# Side-chain replacements in a minibinder for a Xanthomonadales thioesterase domain-containing protein

Target sequence: MTRVVFETVLEVRWRDLDAFNHVNNASYLGYIEEARVRWFKSLSHDWAGETAAPIMAAVAVNYRRPINWPETVRVELFAERIGGKSLTLGHRILAAGDEATLYCDGHTVLVWVDRGGQSVPLPENVRAACA

Starting binder, 83 residues: SDALLRELERLAEALGERYPEDPQLYRFMKRAIELVRESGDDELDEEILLDIFRRALEEEDQFTAVFVVGGRTFVFVFPPRKQ

Predicted structure:
């Protein structure tokens, strides 16, 4: 069973909604991205360093239930696949305080690149955090 | 690699049969495969796209995937099965 490597809580903002009081599908990607950035920040003070940065090569989202406002969500991240220079980072978005309410799940494929855009090996701290 | 590209083609055919009402989805999948082929020797792009297509065949709810290759962005929307 893949363990959660990071989780965070986010409040749904009114601006995230469509006209039907549903969080817009694009906003789910924003919640996932925010969780990912918070995780990287928690791993290294040098995540804005000069050598390598993660870029998104793909993201996949399964929309299970609409999210209505007001709501607070919990985003969980877990390592699905650890490659030499890529990481597949799974996600779940749940109602905060109620694991039975699953709003979405999926994954993001991240590739680390240097300043010239060439793929490079996964940083050791990221690899260690996913072990 | 020729084996990974052949598998991509098989998966695109299977997904095209799954969603016959959306010929644009099939066309986008074929275009993504062509860009992966044209980008050359990067098996990572092939493996990423394979994973997307495999997951799309497994999912019953709406599945959306964003794929970036050669500076282009594809957004695949796979509607819920039998909705």

All structures and outcomes here are computed rather than measured, with each replacement's effect inferred from a prediction of the interface.

## The third helix and the approach to the first strand

Q: What is the expected affinity change when the binder takes leucine 44 to histidine and glutamine 62 to phenylalanine?

A: None to speak of, so the starting design remains the parent sequence, the one each round builds on. In the third helix, His44 only grazes target Ser86, which leucine rests against. In the loop, Phe62 keeps glutamine's packing and backbone hydrogen bond with target Tyr63, a bond that needs no particular side chain.

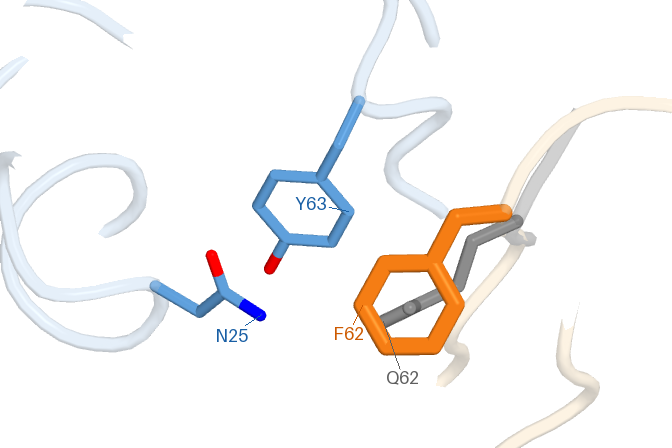
Glutamine 62 to phenylalanine near target Asn25 and Tyr63, with the old side chain gray, the new one orange and target residues blue. Dashes in these pictures mark polar contacts in a single prediction; some don't hold up in repeat predictions, and the text doesn't count them.

## The second strand

Q: After arginine 72 to glutamate, how well does this binder bind?

A: Probably better than before, and the replacement is kept. Neither side chain steadily touches the target, so the charge reversal may act indirectly. Elsewhere, binder Glu59 and Gln62 gain hydrogen bonds to target Asn62 and Asn25 respectively, while binder Arg55 loses its salt bridge to target Glu80.

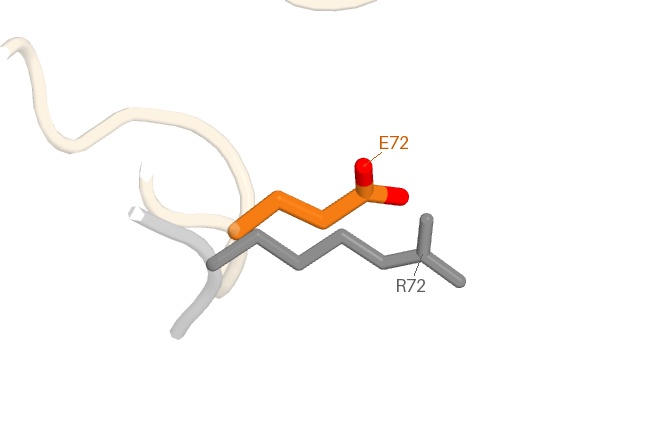
Arginine 72 to glutamate, with no target residue close enough to draw.

## The acidic loop and the neighboring helix

Q: Does glutamate 59 to tyrosine damage binding to the target?

A: It does; predicted binding suffers, and the parent sequence stands. Tyrosine still lies against target Asn62, but gives up glutamate's hydrogen bond to it and the salt bridge to target Arg64. A neutral ring seems a poor substitute for an acid beside that arginine.

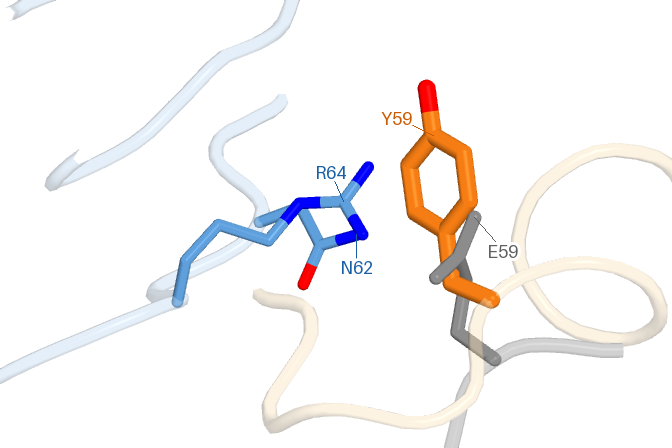
Glutamate 59 to tyrosine beside target Asn62 and Arg64.

Q: Is leucine 44 to glycine, with glutamate 59 to leucine, positive, negative or null for affinity?

A: Strongly negative, most likely, and both are dropped. The variant cannot be placed reliably on the target. Glycine tends to loosen helices and removes a side chain that brushes target Ser86, Val109 and Val111, while Leu59 has no charge to offer target Arg64. Either could be responsible.

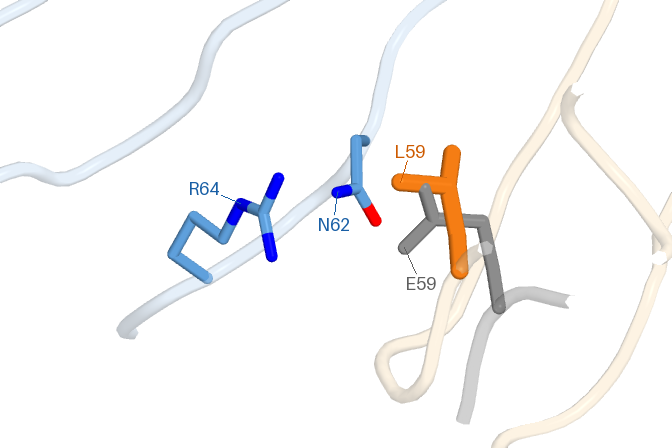
Glutamate 59 to leucine, shown with target Asn62 and Arg64.

Q: What affinity change is expected from isoleucine 48 to phenylalanine with glutamate 59 to aspartate?

A: A large decrease, again without a dependable bound structure, so neither is kept. In the parent sequence, Ile48 in the third helix sits against target Val109, where a bulky ring might not fit. Aspartate preserves the loop's charge but shortens its reach. This round cannot separate the two effects.

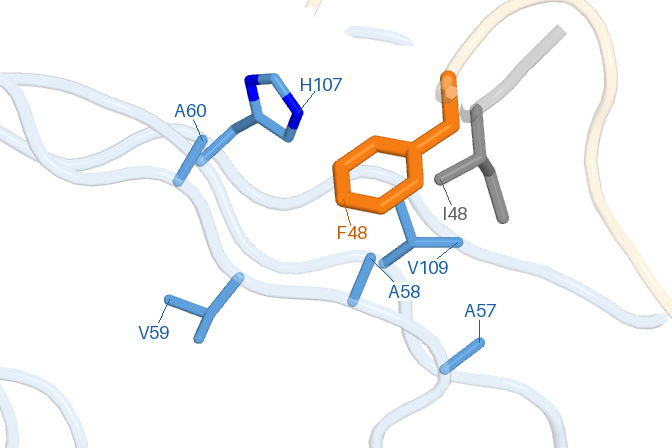
Isoleucine 48 to phenylalanine, overlaid on the parent's pose, near target Ala57 to Ala60, His107 and Val109.

## The first strand and the second helix

Q: How well does the binder bind after phenylalanine 63 to methionine?

A: Probably better than before, so Met63 joins the parent sequence. At the start of the first strand, phenylalanine rests on target Ala60 and Asn62, whereas methionine packs only against Asn62. Binder Arg55 regains its salt bridge to target Glu80, though the hydrogen bonds gained with Glu72 disappear. A flexible, unbranched side chain may settle here more easily than a ring.

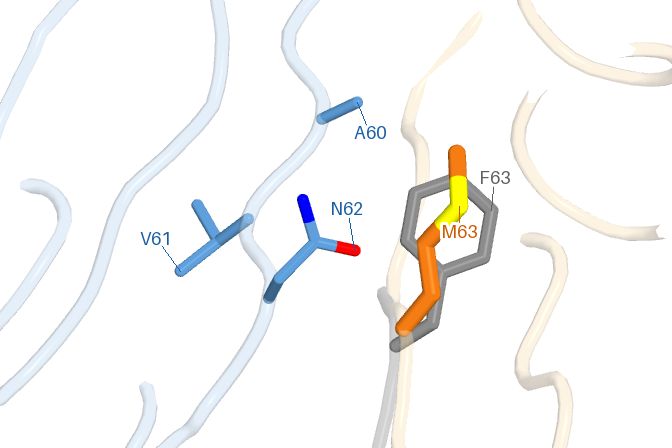
Phenylalanine 63 to methionine beside target Ala60, Val61 and Asn62.

Q: Does serine 39 to leucine, with valine 68 to asparagine, damage binding?

A: It doesn't; predicted binding improves, and both carry forward. Position 39, in the second helix, has no lasting target contact either way. Asn68 keeps the strand's backbone hydrogen bond with target Ala57 and adds one to the backbone of target Met56, which valine's side chain cannot do. That is a plausible source of the gain, but Leu39 may contribute by stabilizing its helix.

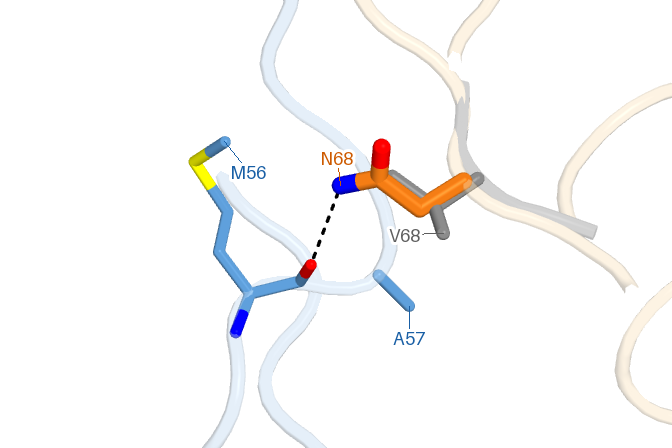
Valine 68 to asparagine beside target Met56 and Ala57.

Q: Does threonine 64 to leucine, with valine 66 to isoleucine, rate as positive, negative or null?

A: Positive for predicted affinity, and both are kept. The contacts persist: Leu64 pairs its backbone with target Val61 and leans on target Tyr63, while Ile66 both pairs with and packs against target Val59. Larger nonpolar side chains may cover this hydrophobic face more fully, though neither replacement is tested alone.

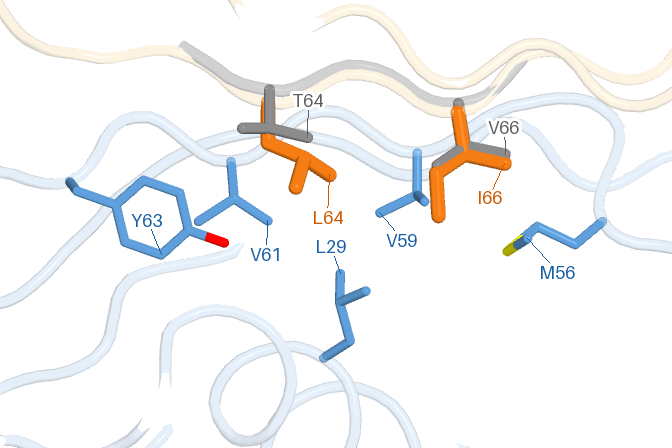
Threonine 64 to leucine and valine 66 to isoleucine among target Leu29, Met56, Val59, Val61 and Tyr63.

## Around the acidic side chains

Q: What is the expected affinity change for aspartate 45 to alanine with glutamate 59 to aspartate?

A: Little or none, and the parent sequence is unchanged. Position 45, in the third helix, makes no steady target contact. Asp59 stops packing against target Asn62 but holds the salt bridge to target Arg64, suggesting that charge matters more than length. This tolerance casts suspicion on Phe48 in the earlier pairing, although the parent has changed since.

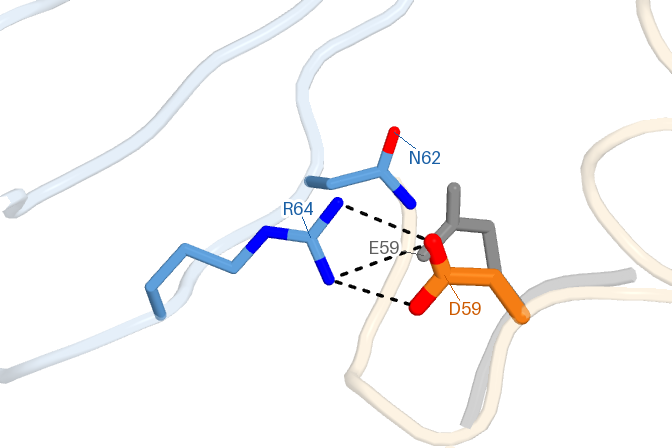
Glutamate 59 to aspartate near target Asn62 and Arg64.

Q: After aspartate 51 to asparagine and phenylalanine 67 to leucine, how well does the binder bind?

A: Probably less well, and neither is retained. In the third helix, Asn51 loses aspartate's faint contact with target His107, while in the strand Leu67 sits more firmly on target Ala58. Binder Arg55 leaves target Glu80 and His107 for target Asn62 and Asp105, ending up near the positive target Arg64. That repulsion may outweigh the added packing.

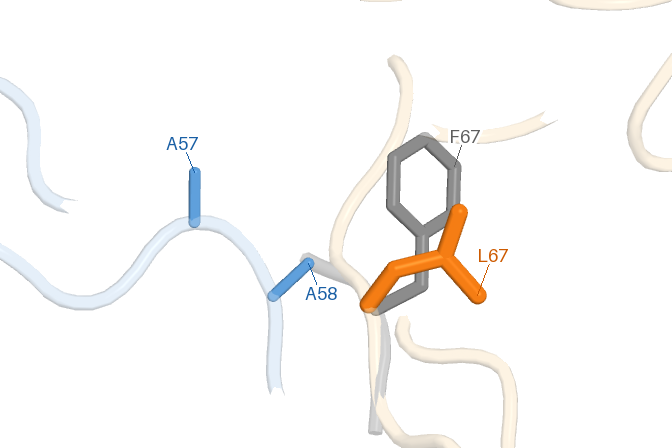
Phenylalanine 67 to leucine beside target Ala57 and Ala58.

Q: Does aspartate 51 to glutamate damage binding?

A: It does; modelled binding suffers, so Asp51 stays. Both acids only graze target His107, and the contacts do not explain the loss. Keeping the charge appears not to be enough here.

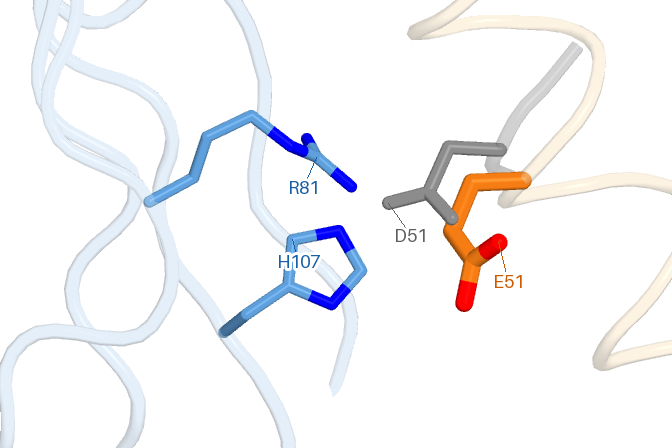
Aspartate 51 to glutamate near target Arg81 and His107.

Q: Is glutamate 59 to leucine, with aspartate 61 to asparagine, positive, negative or null for affinity?

A: Heavily negative in the prediction, and the pair is discarded. Leu59 still lies against target Asn62, and Asn61 against target Arg64, but neither neutral residue can keep its predecessor's salt bridge to that arginine. Packing alone seems unable to compensate.

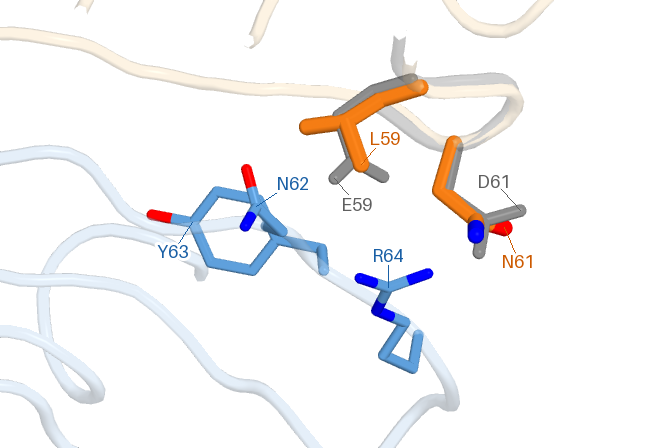
Glutamate 59 to leucine and aspartate 61 to asparagine beside target Asn62, Tyr63 and Arg64.

## Where the loop meets the strand

Q: What affinity change is expected from methionine 63 to glutamate with alanine 65 to glycine?

A: A steep decrease, with no trustworthy model of the complex, so the parent sequence holds. Glutamate puts a charge where methionine lightly touches target Ala60, Val61 and Asn62. Glycine removes the methyl group resting on target Ala60 and makes the strand more flexible. Either might disrupt the strand pairing.

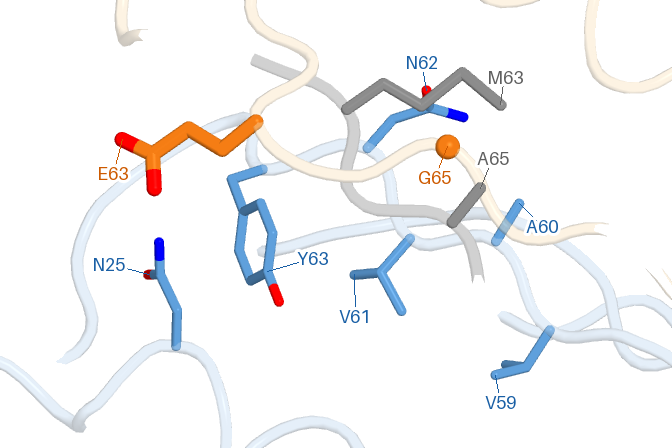
Methionine 63 to glutamate and alanine 65 to glycine, overlaid on the parent's pose, near target Asn25 and Val59 to Tyr63.

Q: How well does the binder bind after aspartate 61 to glutamine and methionine 63 to histidine?

A: Probably far less well, and both are set aside. His63 gains a hydrogen bond to target Asn62, but Gln61 touches target Arg64 without a salt bridge, and binder Leu64 stops packing on target Tyr63. The missing charge is a suspect, though histidine may share the blame.

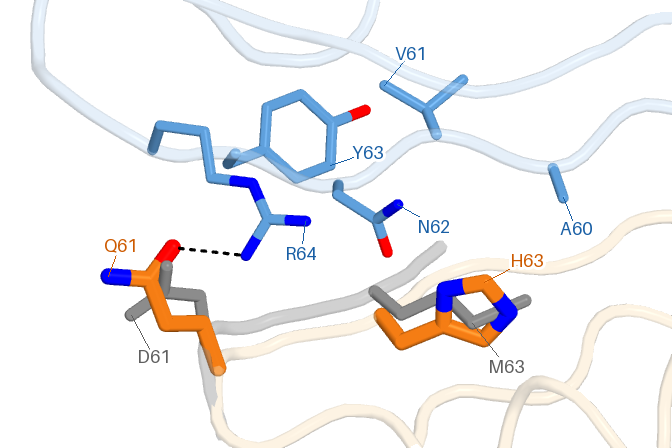
Aspartate 61 to glutamine and methionine 63 to histidine along target Ala60 to Arg64.

## Along the third helix

Q: Does leucine 44 to isoleucine, with aspartate 51 to leucine, damage binding?

A: It does; computed binding suffers, and neither carries forward. Ile44 brushes only target Val111, losing leucine's light contact with target Lys85 and Ser86. Leu51 packs against target His107, and binder Arg55 gains contacts with target Asn62, Asp105 and Gly106. These additions bring no net benefit, and the contacts leave the cause unclear.

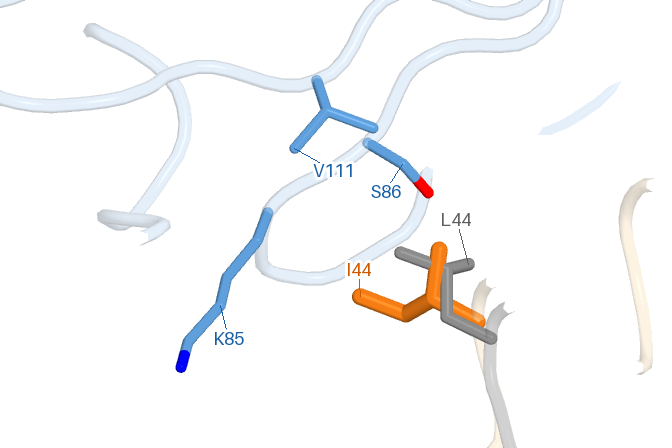
Leucine 44 to isoleucine near target Lys85, Ser86 and Val111.

Q: On its own, is aspartate 45 to alanine positive, negative or null for affinity?

A: Null, most likely, and it is not adopted. Neither side chain steadily engages the target, consistent with the earlier neutral result. Binder Leu64 picks up packing against target Leu29, to no evident advantage.

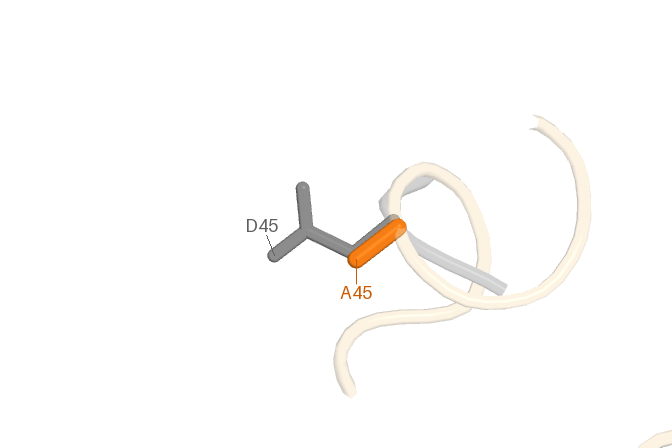
Aspartate 45 to alanine, with no target residue near enough to show.

## The middle of the first strand

Q: What is the expected affinity change for isoleucine 66 to threonine?

A: A large decrease, so Ile66 remains. Threonine keeps the backbone hydrogen bond and packing with target Val59, and binder Asp51 gains a hydrogen bond to target His107. The likely cost is chemical: a smaller side chain brings a hydroxyl onto a nonpolar surface.

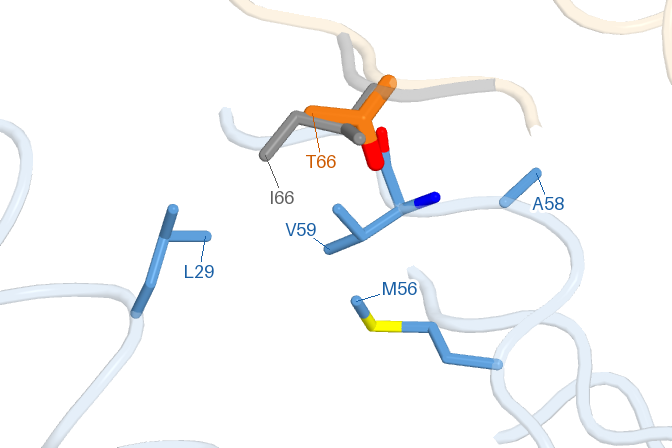
Isoleucine 66 to threonine among target Leu29, Met56, Ala58 and Val59.

## The whole interface

The best design carries Leu39, Met63, Leu64, Ile66, Asn68 and Glu72. Its interface is confidently modelled, and it is predicted to bind far better than the starting design.

Final sequence: SDALLRELERLAEALGERYPEDPQLYRFMKRAIELVRELGDDELDEEILLDIFRRALEEEDQMLAIFNVGGETFVFVFPPRKQ

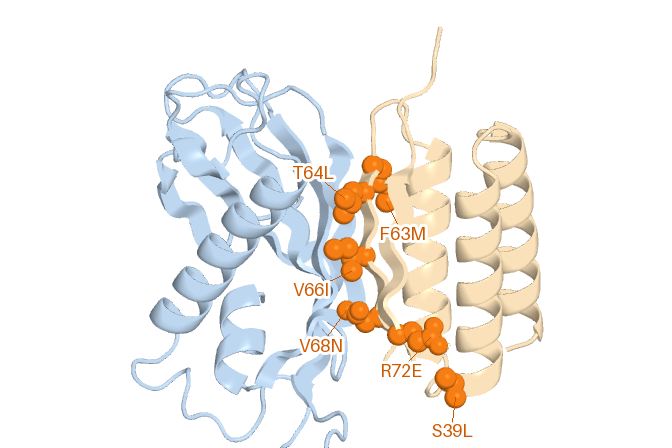
The final complex, with the target pale blue, the binder pale orange and side chains that differ from the start as orange spheres.

The predictions favor a binder strand paired along target Ala57 to Tyr63, with hydrophobic Leu64 and Ile66 against target Tyr63 and Val59, Ala65 on target Ala60, and Asn68 bonding to the backbone of target Met56. They prefer methionine to phenylalanine at binder position 63, and acids at 59 and 61 facing target Arg64. From the third helix, binder Ile48 covers target Val109 and Arg55 reaches target Glu80 and His107, while nearby binder Asp42 pairs with target Lys85. No variant replacing binder Asp51 matches the parent, and Glu72 helps without a steady contact.

The predictions argue most directly against threonine at binder position 66 and against neutralizing the loop acids. With less certainty, since these come only in pairs, they disfavor glycine at 44 or 65, phenylalanine at 48, and glutamate or histidine at 63.